Stepwise mutation of a nanobody against a YCII-related domain-containing protein

The starting design was a nanobody of 113 residues that had no reliably predicted position on its target, a YCII-related domain-containing protein. All structures and binding outcomes described here were computed, and none was measured. Residues are numbered sequentially along each chain, not by an antibody convention.

The target sequence was: MTKFIVIYYMPAAVVAQMQSMTPEQMQAGMEPWMKWAEECGDGLVDMGTPLSNGQNVSASGSTPSKREVTGFSILQAEDMAAAQAMLTGHPHFGYGEGCEIEVHESMPMSM

The starting nanobody was: DVQLQASGGGSVQAGGSLRLSCVASQNISGINVMGWYRQVPGSQRERVALIVNTFIMYAGSVEGRFTISRDNAKNSIYLQMNNLKPEDSAVYYCRAKKGQVYWGQGTQVTVSS

The predicted pose of the binder on its target:
Amino acid sequence: MTKFIVIYYMPAAVVAQMQSMTPEQMQAGMEPWMKWAEECGDGLVDMGTPLSNGQNVSASGSTPSKREVTGFSILQAEDMAAAQAMLTGHPHFGYGEGCEIEVHESMPMSM
Amino acid sequence: DVQLQASGGGSVQAGGSLRLSCVASQNISGINVMGWYRQVPGSQRERVALIVNTFIMYAGSVEGRFTISRDNAKNSIYLQMNNLKPEDSAVYYCRAKKGQVYWGQGTQVTVSS
């Protein structure tokens, strides 16, 4: 089993739209995530959290990040194809145009 | 195999409280997804609450009234049910997935109006 870092991207316009949602609308949006988590089972290592206030940090200082990262999750699967299959039909795609997922294979470190 | 033992069900009046417990036969610290489900006769089991590591999710019908918790030292998960309503009457099951899915034997909750 290999771990995969899942990064959620959401355009600022979609983020603003979600920030105006009522508690009832937010609760209704949780059900597809619960279904996804149930389907993943032990393959879902970490549900993750929403992310905000991203910073681009370099040797010369920090600036607000222009990357539209809004969350993360961690999966485990046999390979990348299996990890991608777990993301098929993911609730994140339903929030609006430009909502995307990037998934990266975690490489074991031999020391 | 994981064995799950649920307890704490019973009969209460509407507005009352119950605390369900589910004890696992194995160390649960390595089980990522655990939860509580309920079933009324003639219906499918429905999700009530899930724990995904430290993340907790509830069905909308119980949000604000029920609290799921996990105690790895006691190999247990709990469901604190407050402000119970007649529609909460069901058999409650705990569930864990460790390779396979394992279900507890359910505990009956009956809420009188």

Each step mutated the best design so far, called the parent. The first, N53L+F55Y, replaced a polar side chain in CDR2 with a hydrophobic one and added a hydroxyl to a nearby ring. Without a settled pose, neither Asn53 nor Phe55 had assignable contacts. Predicted affinity was essentially unchanged, and the starting design remained the parent. The variant was likewise unplaced on the target.

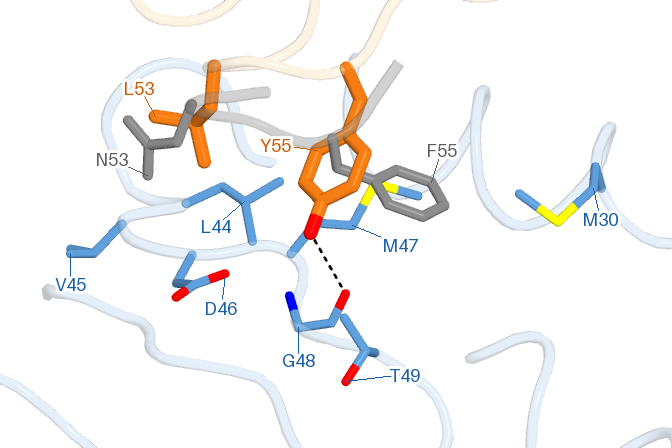
N53L+F55Y near target Met30 and Leu44 to Thr49, with old side chains in gray, new ones in orange and target residues in blue. Only one of the repeated predictions is pictured each time, with dashes for its possible hydrogen bonds; the discussion ignores those that don't recur across predictions.

The second step, Q100E, put a negative charge in CDR3 in place of Gln100, which had no defined partner. The variant was neither a better nor a poorer predicted binder and was set aside. It still lacked a dependable pose.

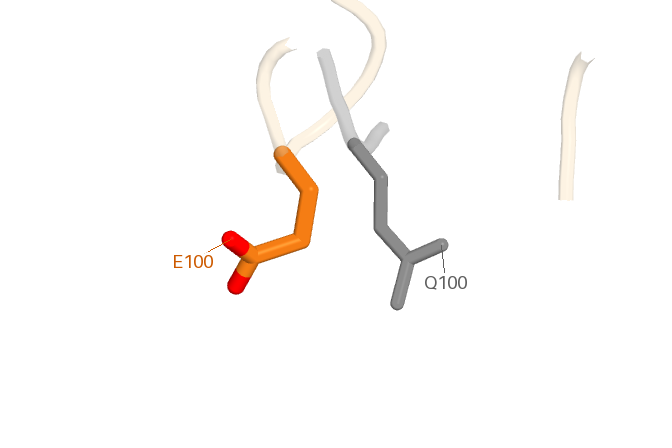
Q100E, with no target residue close enough to be drawn.

In the third step, M57Q exchanged Met57 of CDR2, also without defined contacts, for a polar residue of similar length. Predicted affinity decreased, so methionine stayed. Losing hydrophobic surface may have mattered, but neither design offered a pose to support that reading.

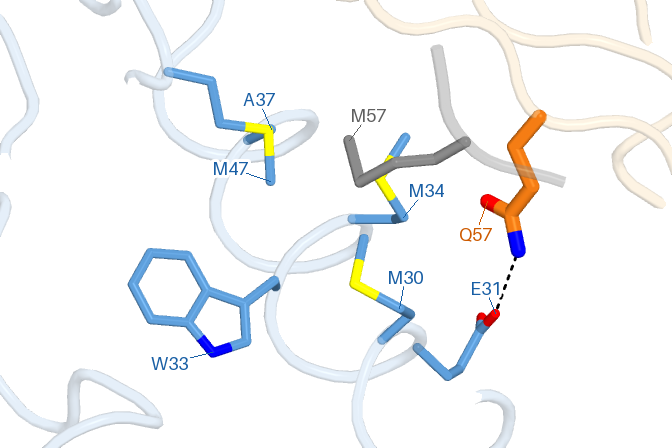
M57Q among target Met30, Glu31, Trp33, Met34, Ala37 and Met47.

The fourth step, N32G+L50F, removed the side chain of Asn32 in CDR1 and made Leu50 in CDR2 aromatic. Neither had an identifiable partner. Predicted binding stayed about level, and the pair was dropped. No settled interface emerged.

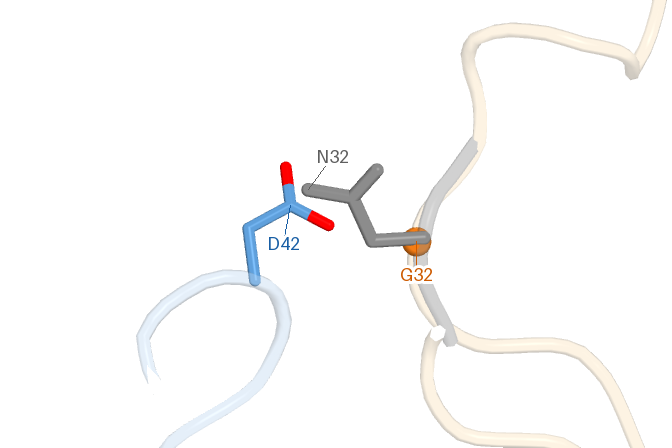
N32G near target Asp42, with the old binder laid onto the new pose.

The fifth step, N32R, gave the same unpartnered Asn32 position a long, positively charged side chain. The modelled interface improved greatly, and the variant became the parent. The nanobody now took a defined position, with Arg32 resting against Asp42 in a target loop. Attraction between the opposite charges plausibly helped to locate it, although no salt bridge was seen in this model.

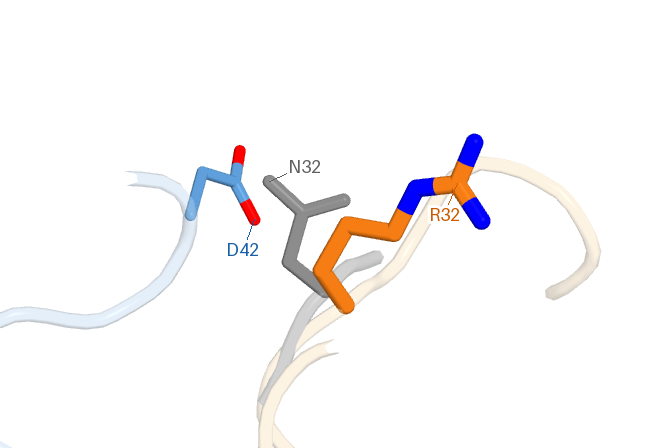
N32R beside target Asp42, with the old binder laid onto the new pose.

In the sixth step, V33I enlarged CDR1 residue Val33, which lay against Gly41 of the same target loop. Predicted affinity decreased sharply, and the mutation was rejected. The defined pose was lost, suggesting that this parent, as it then sat, could not accommodate the extra carbon.

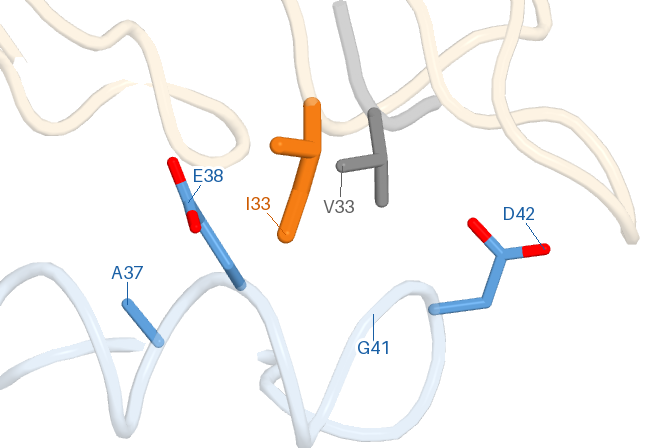
V33I near target Ala37, Glu38, Gly41 and Asp42.

The seventh step, V33A, instead shortened the valine that touched target Gly41. This gave a far poorer predicted binder, and valine was retained. The variant could not be placed reliably. Because glycine has no side chain, a partner must reach its backbone, and alanine was probably too short.

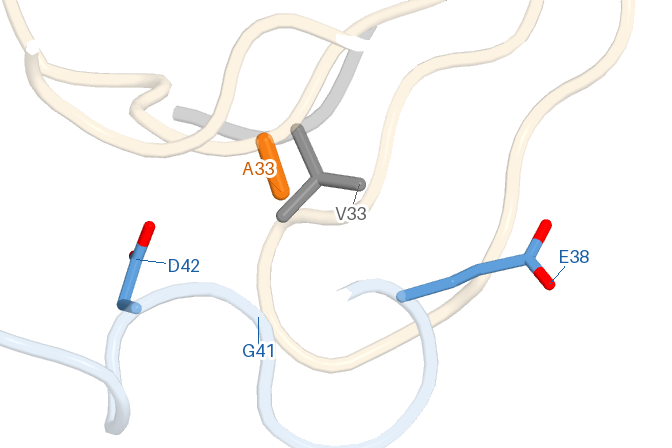
V33A near target Glu38, Gly41 and Asp42.

The eighth step made F55Y alone, at a phenylalanine that now lay against target loop residues Val45, Asp46 and Met47. Predicted affinity held steady, and the parent was kept. Tyr55 formed hydrogen bonds to Asp46 and the backbone of Val45 while still contacting Asp46 and Met47. Such bonds may only have repaid the cost of taking polar groups out of water.

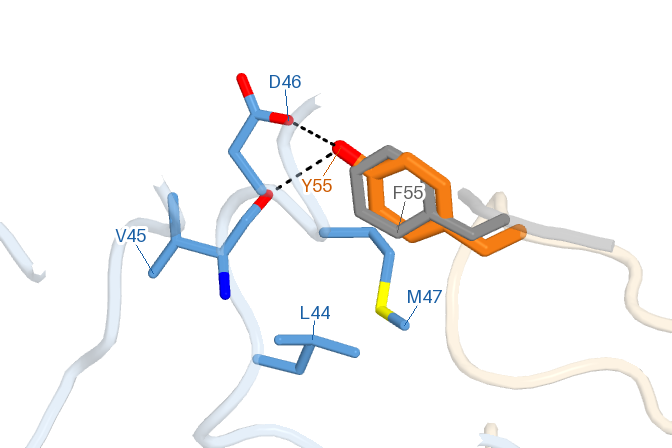
F55Y alongside target Leu44, Val45, Asp46 and Met47.

In the ninth step, K97D reversed the charge of Lys97 in CDR3, which only grazed target Glu38 and Glu39. Predicted affinity increased, and the mutation was carried forward. The nanobody shifted, bringing Asp97 against target Gly41 and into a hydrogen bond with the backbone of Asp42. Binder Arg32 exchanged simple packing on Asp42 for a salt bridge and a hydrogen bond to its backbone, and also reached target Val45. Binder Leu50 and Val52 lost their contacts with target Glu38 and Ala37, respectively. Charge alone would argue against an aspartate near this acidic surface, so the benefit probably came from the shorter side chain and the reseating of the arginine.

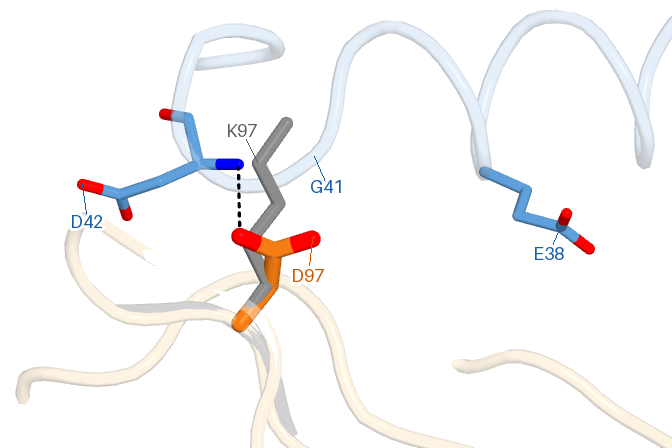
K97D near target Glu38, Gly41 and Asp42, with the old binder laid onto the new pose.

The tenth step was R32Y+Y58I. Arg32 held target Asp42 and Val45, while Tyr58 in CDR2 made a hydrogen bond through its backbone to target Gln27. The modelled interface deteriorated severely, and both mutations were discarded. No reliable pose remained. Tyrosine could not reproduce the salt bridge, a likely cause, although the two mutations were not separated.

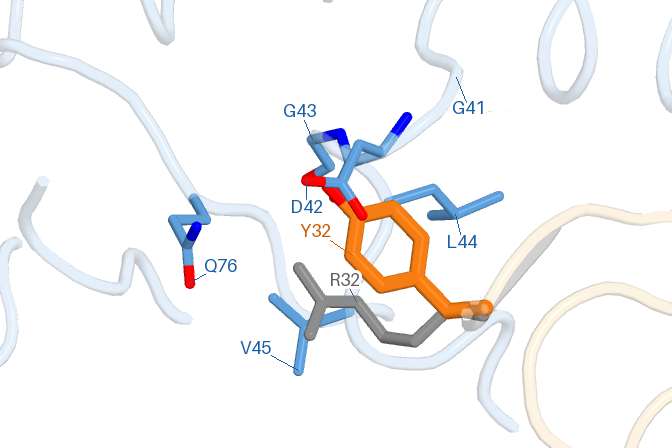
R32Y near target Gly41 to Val45 and Gln76, with the variant laid onto the parent's pose.

The eleventh step, Y58W+R95I, enlarged the residue whose backbone bonded to target Gln27 and replaced CDR3 residue Arg95, which brushed target Glu38. The result was a much poorer predicted binder and was not kept. Its position on the target became uncertain. Either the bulk of tryptophan or the loss of positive charge near Glu38 could have contributed, but the parent's contacts did not explain so large an effect.

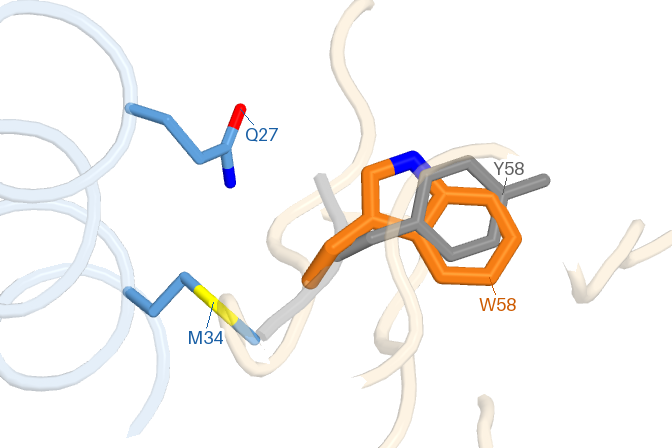
Y58W near target Gln27 and Met34, with the variant laid onto the parent's pose.

In the twelfth step, F55G+R95L removed the ring resting on target Met47 and the arginine at the edge of target Glu38. Predicted affinity decreased steeply, leaving the parent in place. The variant had no settled pose. Glycine would both uncover the methionine and loosen CDR2, but this pair and the preceding one shared the loss of Arg95, which may have mattered more than its light contact implied.

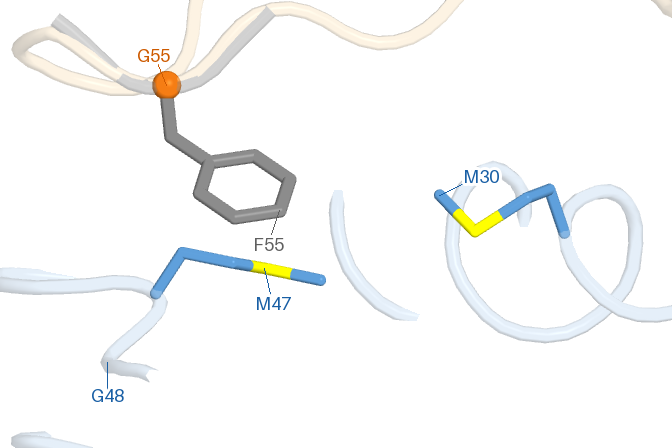
F55G near target Met30, Met47 and Gly48, with the variant laid onto the parent's pose.

The thirteenth step, R32I, changed only the arginine that bonded to target Asp42 and lay against Val45. The modelled interface deteriorated greatly, and arginine was retained. The nanobody again lost its defined position. A branched hydrophobic side chain apparently could not stand in for the reach, charge and hydrogen bonding of arginine.

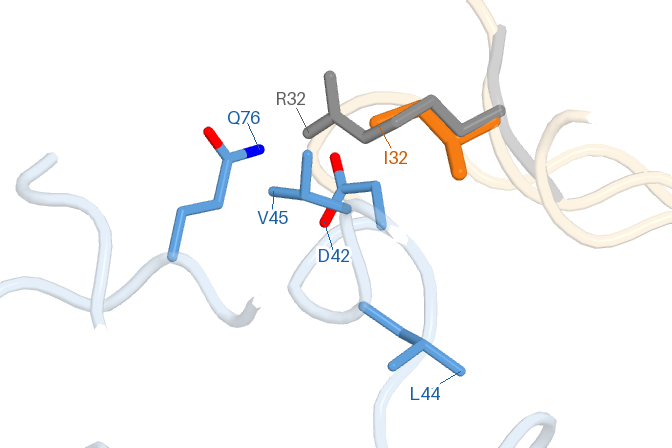
R32I among target Asp42, Leu44, Val45 and Gln76.

The fourteenth step was V33I+I56S. Val33 touched target Gly41, whereas Ile56 in CDR2 had no consistent contact. The variant was a better predicted binder and became the parent. Ile33 spanned Gly41 and the helical residue Ala37 of the target, Ser56 made no lasting contact, and binder Asp97 lost its hydrogen bond to the Asp42 backbone. The added packing was a plausible benefit, yet V33I alone had been strongly unfavorable in the sixth step. The shift that accompanied K97D may have made room for isoleucine, or Ser56 may have helped indirectly, so neither mutation could be credited alone.

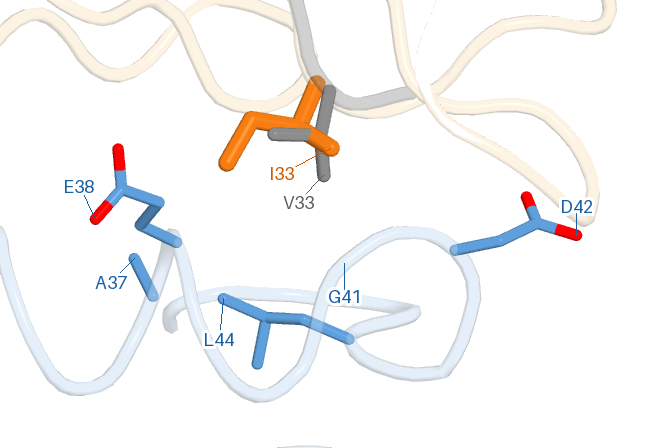
V33I near target Ala37, Glu38, Gly41, Asp42 and Leu44.

In the fifteenth step, I33F+L50N placed a ring where Ile33 met target Ala37 and Gly41, and an amide where Leu50 met target Met34. A large decrease in predicted affinity followed, and the pair was rejected. No dependable pose was found. Phenylalanine may have been too bulky so close to the target backbone, and asparagine a poor partner for methionine, though their shares were unresolved.

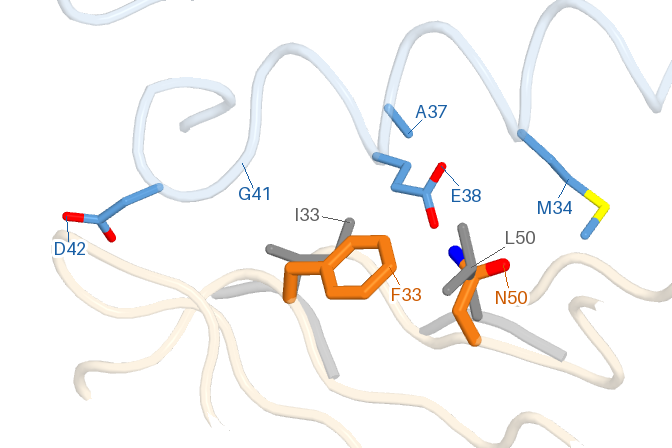
I33F+L50N near target Met34, Ala37, Glu38, Gly41 and Asp42, with the variant laid onto the parent's pose.

The sixteenth step, R32D, reversed the charge of Arg32, which by now bonded to Gln76 on a target strand as well as engaging Asp42 and Val45. The variant was a far poorer predicted binder and was discarded. It could no longer be placed with confidence, consistent with losing the arginine's bonds and facing target Asp42 with a like charge.

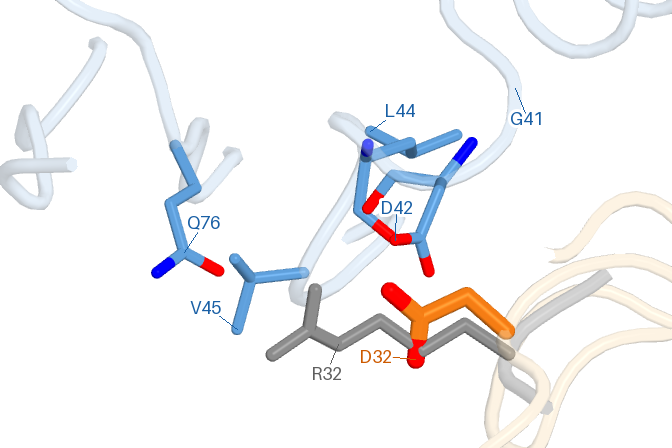
R32D near target Gly41, Asp42, Leu44, Val45 and Gln76, with the variant laid onto the parent's pose.

The seventeenth step, Y58E, substituted an acidic side chain for the ring of Tyr58, whose backbone bonded to target Gln27. Predicted affinity was about the same, so the parent stood. Glu58 preserved that bond, while binder Leu50 gained contact with target Glu38 and binder Glu63 lost contact with Gln27. The ring seemed dispensable, as might be expected for an interaction made by the main chain.

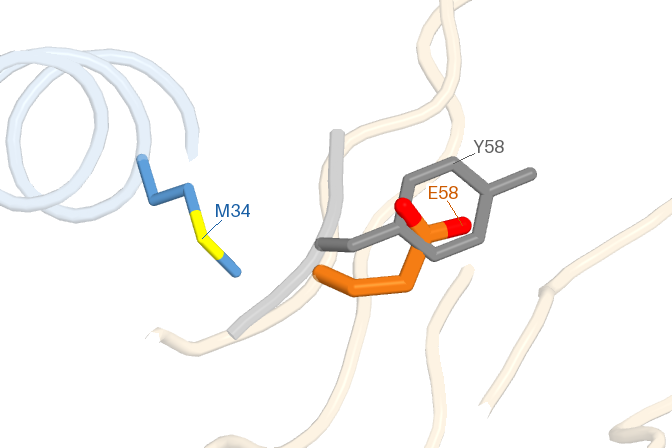
Y58E near target Met34.

The eighteenth step, R32A+Y58A, cut back both the arginine engaging target Asp42, Val45 and Gln76 and the tyrosine bonded to Gln27. The modelled interface deteriorated, though less than with the other replacements of Arg32, and the pair was not adopted. A defined pose survived, with Ala58 keeping the backbone bond and Ala32 only skimming target Leu44 and Val45. Binder Arg95 formed a salt bridge with target Glu38, Leu50 also reached Glu38, and Asp97 settled against target Asp42. The missing arginine bonds were the likelier cause of the decline, although this was not isolated. Being small and neutral, alanine may have allowed neighboring contacts to compensate in part.

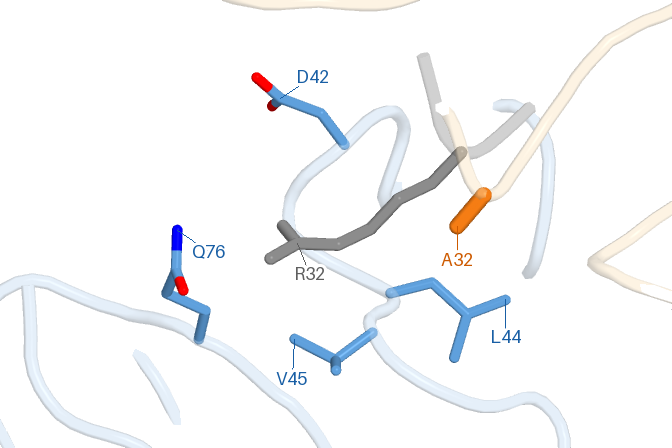
R32A among target Asp42, Leu44, Val45 and Gln76.

The best design overall was therefore that of the fourteenth step, N32R+V33I+I56S+K97D. It was a far better predicted binder than the starting nanobody and had a confidently modelled interface.

Its sequence was: DVQLQASGGGSVQAGGSLRLSCVASQNISGIRIMGWYRQVPGSQRERVALIVNTFSMYAGSVEGRFTISRDNAKNSIYLQMNNLKPEDSAVYYCRADKGQVYWGQGTQVTVSS

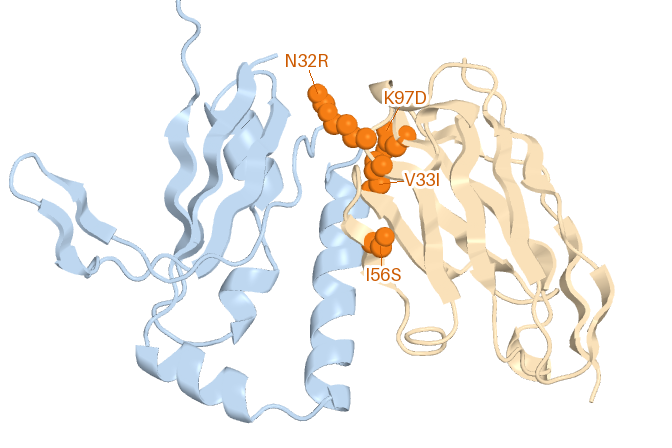
The whole final complex, with the target in pale blue, the binder in pale orange and the side chains that differ from the start as orange spheres.

Taken together, the predictions favored a binder that gripped both the target loop from Gly41 to Met47 and the helical surface preceding it. The clearest preference was for arginine at binder position 32, where it paired with target Asp42 and reached Val45 and Gln76. Position 33 suited a medium, branched hydrophobic residue against Gly41, with isoleucine favored only in the presence of Asp97 and Ser56. At position 97, aspartate was preferred to lysine.

In the rest of the modelled interface, CDR2 supplied hydrophobic cover: Leu50 on target Met34, Val52 on Leu44 and Met47, Phe55 on Met47, and Met57 across Met30, Trp33, Met34 and Met47. Binder Asn53 bonded to the backbone of target Val45. From the framework, Arg47 formed salt bridges with target Glu31 and Glu38, and Tyr37 bonded to Glu38, although neither binder residue was varied. Position 58 acted through its backbone and accepted glutamate, while position 55 accepted tyrosine without gain. The predictions disfavored replacing Arg32, shrinking position 33 and, in the starting design, putting glutamine at 57. On the weaker evidence of paired mutations, they also argued against an aromatic residue at 33, a polar one at 50, glycine at 55 and a hydrophobic replacement for Arg95.